Mutations in a nanobody designed against an alpha-1,2-fucosyltransferase

Target, the alpha-1,2-fucosyltransferase of Phocaeicola vulgatus: MSEKNQSLLKDIQNSNSVGVHIRRGDYMTKQNLVIFGNICTQKYYHDAIRIITEKVNDAVFYVFSDDISWVQTHLDIPNAVYVNWNTGESSIYDMYLMSSCKYNIIANSTFSYWAARLNKKTNMVIYPSKWYNTFTPDIFPESWCGI

Starting nanobody: QVQLQESGGGLVAAGGSLRLSCAASGNTLLIEAMGWYRQAPGKERELVASILEFGLANYADSVKGRFTISRDNAKNTVYLAMASLKPEDTAVYYCAAALGFGLGGLGTKEEEYNYWGQGTQVTVSS

The two are predicted to dock like this:
């Protein structure tokens, strides 16, 4: 794991860290929008962020996304740190870093679901209460907060 | 790395049934979709069915109502139950797996599949 990732891990461990995952790239194709689209909307992320900021003083939002540019221009995330250097095979380090946050806001994505599921010391996980547009599987622990 | 092993192919009379299995090993937590493709002699490989990690399935029109894809997450195994088999179902059937995490692993396109099995022959006699 690189020095940059090791330094970020220390920052995550020493802050009221919130891992936020936004998946857009392949979800934005016409066919994938039918299955996955209009679930993790701007409203979903703003509502999730508001829940965290009302509960947690001085939260730091560590933002993980395949489309950081879109996130920076379309979402109002306070105190944000954009993790934009782990690409390709290195994306497994994003999963590890997200699983080390004290709070998680996940997308309807396997990547962030497992990051949160492997996070044994998370204080709160916020997830979209709808997972696929046709049905929502029974995969969420009772302690997680669906919105 | 993901390794895929198919089993369950063979010769069957028209109207009969077969069940294919595909066991996945390796870094299986990263698999977002698994699917079955088939290739008949002289034809392009085509999607038969796919299934996402948490159970959403998709089928080619030619097999809807006859084939069922299912997944046993505890065993990392995908099944294709094939019923009412027709001679035109004769092909080599390939298991495939797609990784997520921004690699396009949603199972809707052949190019999304990163790992492929060696194939199992299904022959339907008339």
């Amino acid at each position: 794991m690189s020095e940059k990732n090791q330094s970020l891990l220390k920052d995550i461990q020493n802050s009221n860290s919130v891992g936020v995952h936004i998946r857009r790239g392949d979800y934005m194709t016409k066919q994938n929008l039918v299955i996955f689209g209009n679930i993790c909307t701007q409203k979903y992320y703003h509502d999730a962020i508001r829940i965290i900021t009302e509960k947690v003083n001085d939260a730091v939002f560590y933002v993980f996304s395949d489309d950081i540019s879109w996130v920076q221009t379309h979402l109002d995330i306070p105190n944000a740190v954009y993790v934009n250097w782990n690409t390709g095979e290195s994306s497994i380090y994003d999963m590890y870093l997200m699983s080390s946050c004290k709070y998680n806001i996940i997308a309807n994505s396997t990547f962030s679901y497992w990051a949160a599921r492997l996070n044994k010391k998370t204080n709160m996980v916020i997830y979209p209460s709808k997972w696929y547009n046709t049905f929502t599987p029974d995969i969420f622990p009772e302690s997680w907060c669906g919105i | 790395q993901v390794q895929l092993q198919e089993s369950g192919g063979g010769l069957v009379a028209a109207g009969g049934s077969l069940r294919l299995s595909c066991a996945a090993s390796g870094n299986t937590l990263l698999i977002e979709a698994m699917g079955w493709y088939r290739q008949a002699p002289g034809k392009e490989r085509e999607l038969v069915a796919s299934i996402l990690e948490f159970g959403l399935a998709n089928y080619a029109d030619s097999v809807k109502g006859r084939f069922t894809i299912s997944r046993d997450n505890a065993k990392n195994t995908v099944y294709l139950a094939m019923a009412s088999l027709k001679p035109e179902d004769t092909a080599v059937y390939y298991c495939a797996a797609a990784l997520g995490f921004g690699l396009g692993g949603l199972g809707t396109k052949e190019e999304e599949y990163n790992y492929w099995g060696q194939g199992t022959q299904v022959t339907v006699s008339s």

The site is rich in aromatic residues. The binder's CDR1 loop meets target Arg23, Thr110 and Trp114, CDR2 covers a largely nonpolar patch around target Tyr132, and CDR3 reaches target Gln31, Asn32 and Phe111. Numbering is sequential along each chain, and all mutations are in the binder. The structures and binding effects described here are all computed, and none is measured.

1. Binder Leu106 rests against target Tyr27, Asn32 and Phe36. Imagine a mutant differing only by Leu106Phe: how would its affinity compare? It is predicted to be lower, so the starting nanobody remains the working design. No reliable bound structure emerges to explain why.

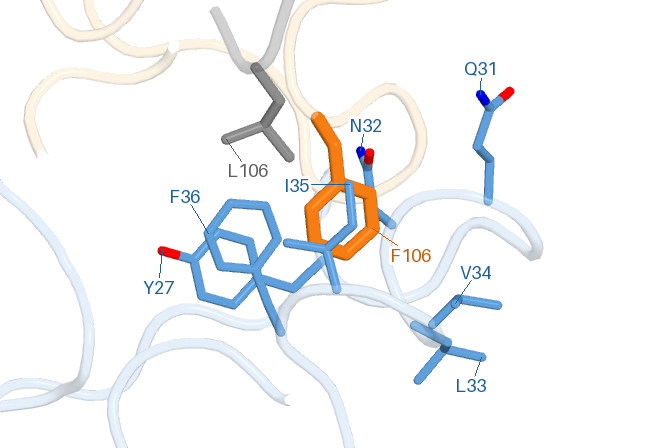
Leu106Phe laid onto the earlier pose near target Tyr27, Asn32 and Phe36, with the old side chain gray, the new one orange and target residues blue. These views use one predicted model apiece and draw its polar contacts as dashes; the description keeps to bonds found in a majority of the models.

2. Binder Thr108 lies against target Gln31. Is Thr108Pro expected to enhance or reduce affinity? It is expected to reduce it, and Thr108 stays. The mutant's placement is uncertain, though proline may constrain the CDR3 backbone unfavorably here.

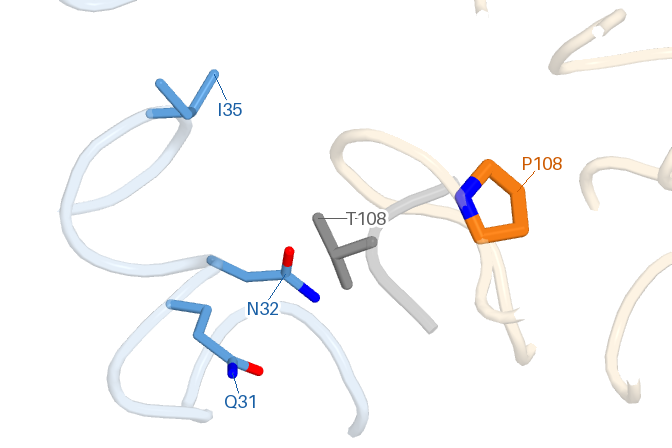
Thr108Pro beside target Gln31, Asn32 and Ile35.

3. Binder Glu32 forms a salt bridge with target Arg23, Glu53 hydrogen-bonds to target Thr110 and Trp114, and Phe54 and Leu56 both contact target Tyr132. Could Glu32Asn, Glu53Asp, Phe54Lys and Leu56Ile together cost the binder some grip? Yes, the predicted grip loosens, and the set is dropped. The new contacts are uncertain. Putting charged lysine on a nonpolar patch is one plausible cause, but no mutation is isolated.

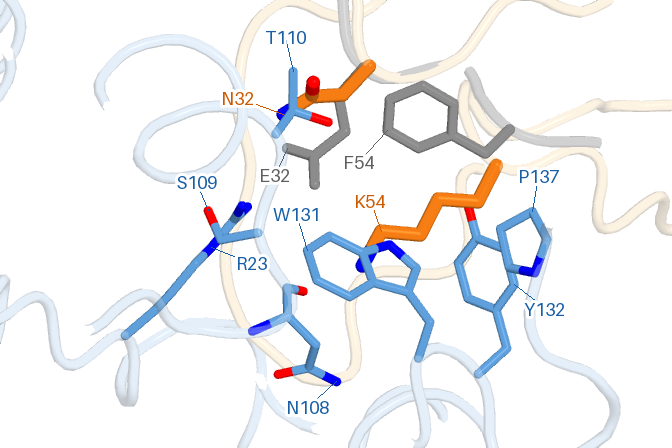
Phe54Lys and Glu32Asn laid onto the earlier pose near target Arg23, Thr110 and Tyr132.

4. Binder Leu30 grazes target Ile92, while Leu56 sits against target Ile35, Tyr132 and Phe135. Is the mutant with Leu30Phe and Leu56His a stronger or weaker binder? It is predicted to be stronger and becomes the working design. Phe30 settles against target Ile92 and Met95, and His56 trades target Phe135 for a hydrogen bond to target Thr134. Fuller hydrophobic packing, the polar contact or both may help.

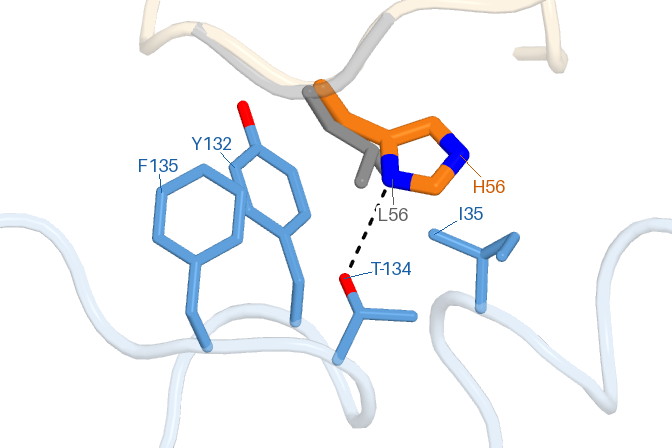
Leu56His among target Ile35, Tyr132, Thr134 and Phe135.

5. Binder Thr108 now only brushes target Gln31. How would affinity compare after Thr108Phe alone? It is computed to be higher, and the mutation is kept. Phe108 lies across target Gln31, Asn32 and Ile35, and the binder shifts, rearranging its contacts with target Thr110. The broad ring probably covers this helical surface better than threonine can.

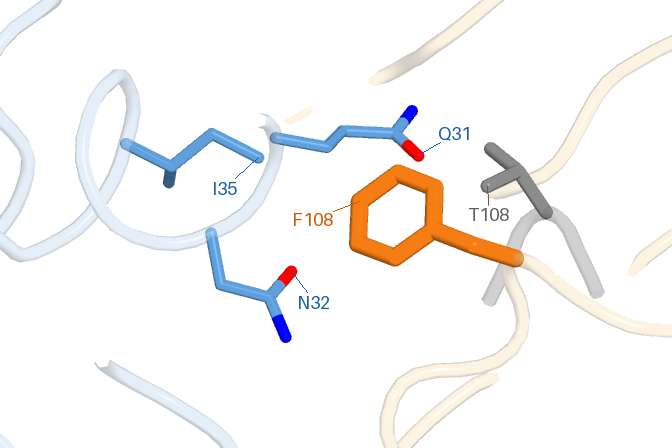
Thr108Phe beside target Gln31, Asn32 and Ile35.

6. Binder Glu32 pairs with target Arg23, Leu52 touches target Phe36 and Tyr132, Phe54 nestles among target Tyr113, Tyr132 and Pro137, and Phe108 covers the target's Gln31 helix. Should Glu32Gln, Leu52Met, Phe54Tyr and Phe108Leu enhance or reduce affinity? They are expected to reduce it greatly and are discarded. With no dependable structure, the loss cannot be traced to any one of them.

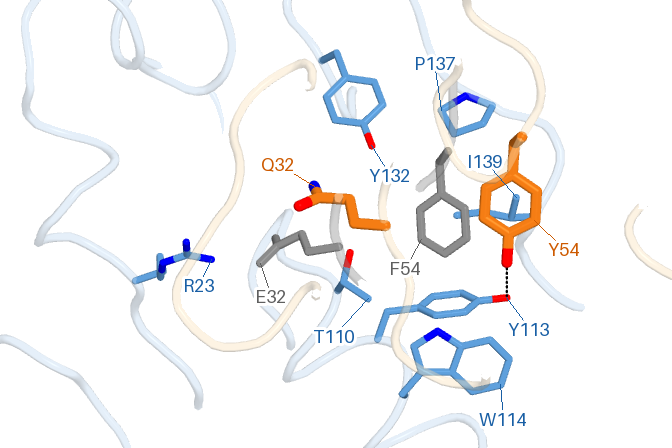
Phe54Tyr and Glu32Gln near target Arg23, Tyr113 and Tyr132.

7. Binder Glu53 contacts target Thr110 and Trp114, Gly102 and Gly105 have no stable partners, and Leu106 meets target Tyr27, Asn32 and Phe36. Could Glu53Gln, Gly102Arg, Gly105Pro and Leu106Phe cost some grip? No, the modelled grip tightens greatly, and this becomes the working design. Gln53 hydrogen-bonds to and leans on target Trp114, while Arg102 skims target Ser91 and Phe111. Pro105 fits against target Arg23, Gly25 and Asn32. The backbones of binder Phe106 and Leu103 hydrogen-bond to target Asn32 and His21, respectively, though binder Glu32 loses its salt bridge. Proline may set CDR3 in a shape that suits Phe106, which was unfavorable alone, but the credit belongs to the group.

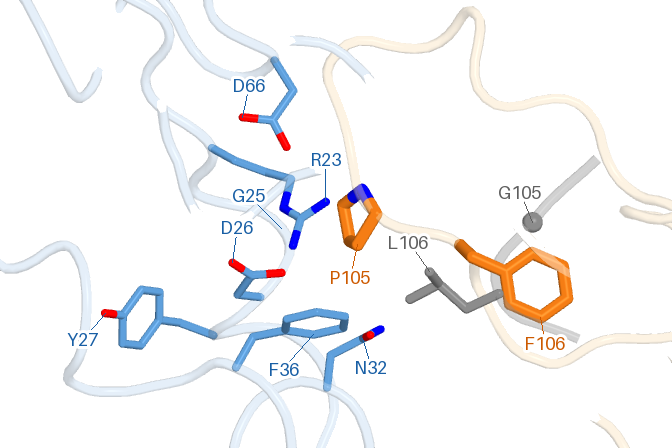
Leu106Phe and Gly105Pro near target Arg23, Gly25, Asn32 and Phe36.

8. Binder Leu29 touches target Trp114, His56 meets target Ile35 and Tyr132, Arg102 skims target Ser91, and Pro105 contacts target Arg23, Gly25 and Asn32. Do Leu29Phe, His56Leu, Arg102Gly and Pro105Ala make a stronger or weaker binder? The prediction is weaker, so none is kept. Phe29 still meets target Trp114 and Leu56 regains target Phe135, but Ala105 reaches only target Arg23. Losing proline's packing and stiffness may contribute.

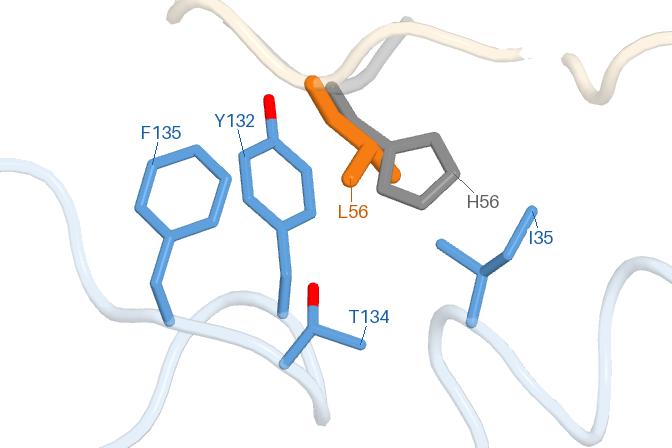
His56Leu among target Ile35, Tyr132, Thr134 and Phe135.

9. Binder Gly55 grazes target Tyr132 and Phe135, and Phe108 spans target Gln31, Asn32 and Ile35. Imagine adding Gly55Ala and Phe108Ser: how would affinity compare? It is predicted to be far lower, and the working design stands. Ala55 touches as lightly as glycine did, while Ser108 offers only a hydrogen bond to target Gln31. Loss of the ring is a likely cause given mutant 5, although alanine may also matter.

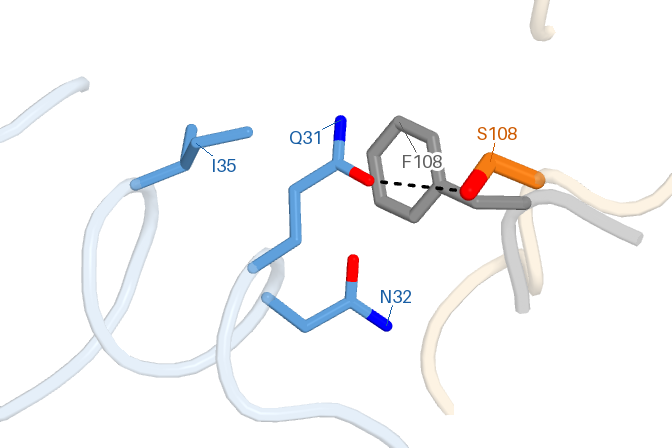
Phe108Ser beside target Gln31, Asn32 and Ile35.

10. Binder Phe30 now rests on target Met95 and Leu118. Is Phe30Val likely to enhance or reduce affinity? It is expected to reduce it, so Phe30 stays. Valine makes no lasting contact with the target, probably because it is too short to reach this hydrophobic patch.

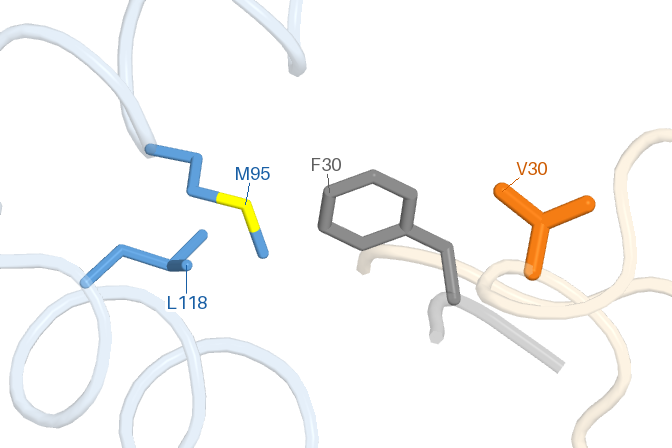
Phe30Val near target Met95 and Leu118.

11. Binder Leu29, His56 and Arg102 sit by target Trp114, Tyr132 and Ser91, respectively, and the Phe106 backbone bonds to target Asn32. Could Leu29Phe, His56Leu, Arg102Gly and Phe106Leu cost some grip? Yes, the computed grip loosens sharply, and the mutant is set aside. Leu106 holds no stable contact. Mutant 8 shares the other three mutations and loses less despite also lacking Pro105, which suggests that this version of CDR3 prefers phenylalanine at 106.

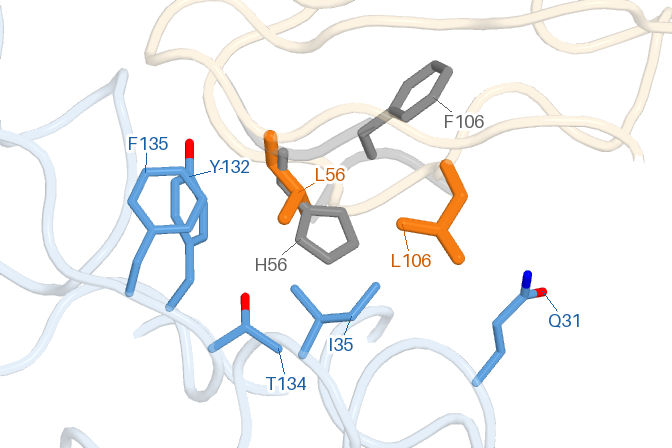
His56Leu and Phe106Leu near target Gln31, Ile35 and Tyr132.

12. Binder Asn58 hydrogen-bonds to target Gln31. Is the Asn58Lys mutant stronger or weaker than the working design? It is predicted to be weaker and is not kept. Lysine still bonds to target Gln31 and also lies against it, while binder Phe108 loses touch with target Asn32. The longer side chain may disturb that nearby packing.

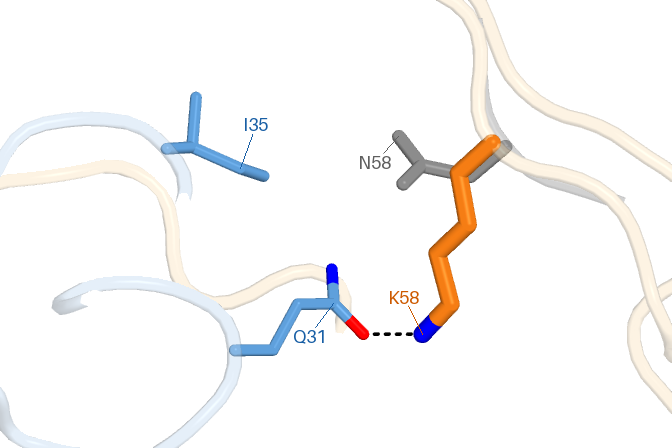
Asn58Lys beside target Gln31 and Ile35.

13. Binder Asn58 bonds to target Gln31, and Arg102 lightly meets target Ser91 and Phe111. How would affinity compare with Asn58Ala and Arg102Tyr? It is modelled as far lower, and both are dropped. Neither new residue engages the target consistently, the binder shifts, and its Leu103 loses the backbone bond to target His21. The lost hydrogen bonds may matter, but the mutations' effects cannot be separated.

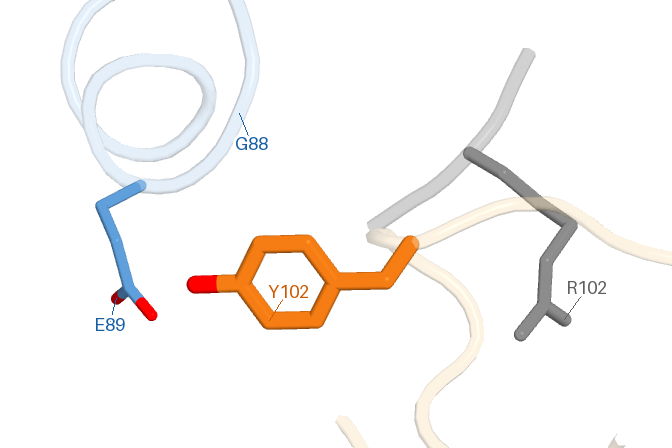
Arg102Tyr near target Gly88 and Glu89, with the old binder laid onto the new pose.

14. Binder Gly100 just reaches target Met95 and Phe111. Should Gly100Tyr enhance or reduce affinity? A large reduction is expected, so glycine stays. Tyrosine contacts target Met95, Thr110, Phe111 and Trp114, yet binder Phe30 leaves target Leu118 and Leu103 loses its bond to target His21. The ring may win its space by displacing its neighbors.

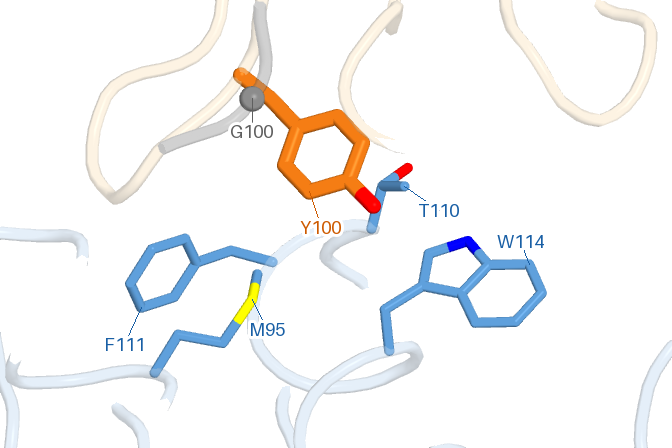
Gly100Tyr among target Met95, Thr110, Phe111 and Trp114.

15. Binder Gly100 brushes target Met95 and Phe111, while Leu103 bonds to target His21 and nests among target Phe64, Ser65, Asp66, Asp94 and Phe111. Could Gly100Arg with Leu103Tyr cost some grip? Yes, the predicted grip loosens greatly, and neither is kept. Arg100 hydrogen-bonds to target Thr110 and presses on target Phe111 and Trp114. However, Tyr103 retains only target Asp66, and binder Phe30 loses its hydrophobic partners. Either larger side chain could be crowding the site.

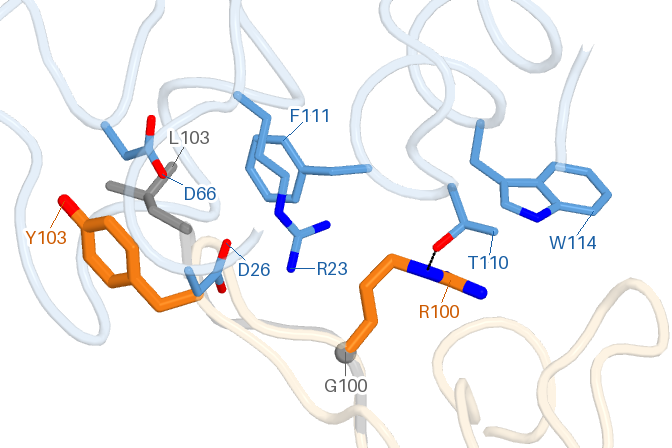
Leu103Tyr and Gly100Arg near target Asp66, Thr110, Phe111 and Trp114, with the old binder laid onto the new pose.

The best design overall is mutant 7, which has a confidently modelled interface and is predicted to bind far better than the start. It carries Leu30Phe, Glu53Gln, Leu56His, Gly102Arg, Gly105Pro, Leu106Phe and Thr108Phe.

Final nanobody: QVQLQESGGGLVAAGGSLRLSCAASGNTLFIEAMGWYRQAPGKERELVASILQFGHANYADSVKGRFTISRDNAKNTVYLAMASLKPEDTAVYYCAAALGFRLGPFGFKEEEYNYWGQGTQVTVSS

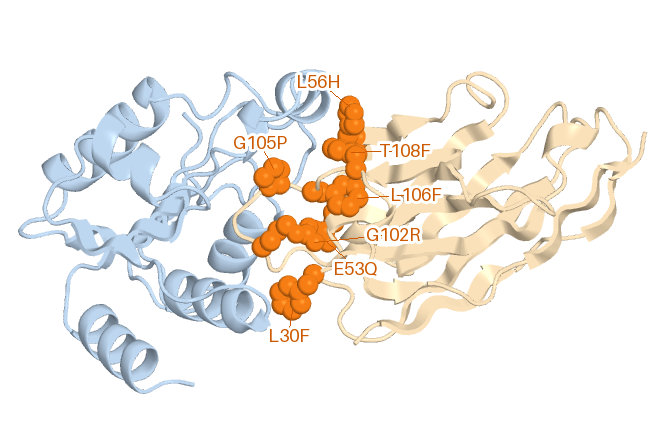
The whole final complex, with the target pale blue, the binder pale orange and side chains that differ from the start as orange spheres.

Against this target, the predictions favor aromatic rings at binder position 108, across target Gln31, Asn32 and Ile35, and at position 30, against target Met95 and Leu118. Single mutations support both. In CDR2, the favored design has hydrophobic Leu52 and Phe54, together with His56, around target Tyr132, and the neutral amides Gln53 and Asn58 bonding to target Trp114 and Gln31. In CDR3, it seats Leu103 near target Phe64 and Phe111 and combines Pro105 with Phe106 by target Asn32, though the evidence here comes from grouped mutations.

The predictions disfavor bulk at binder position 100, short side chains at 30 and 108, lysine at 58, and Phe106 in the otherwise unchanged starting loop. They also suggest avoiding side chains that add contacts by unseating binder Phe30, Leu103 or Phe108.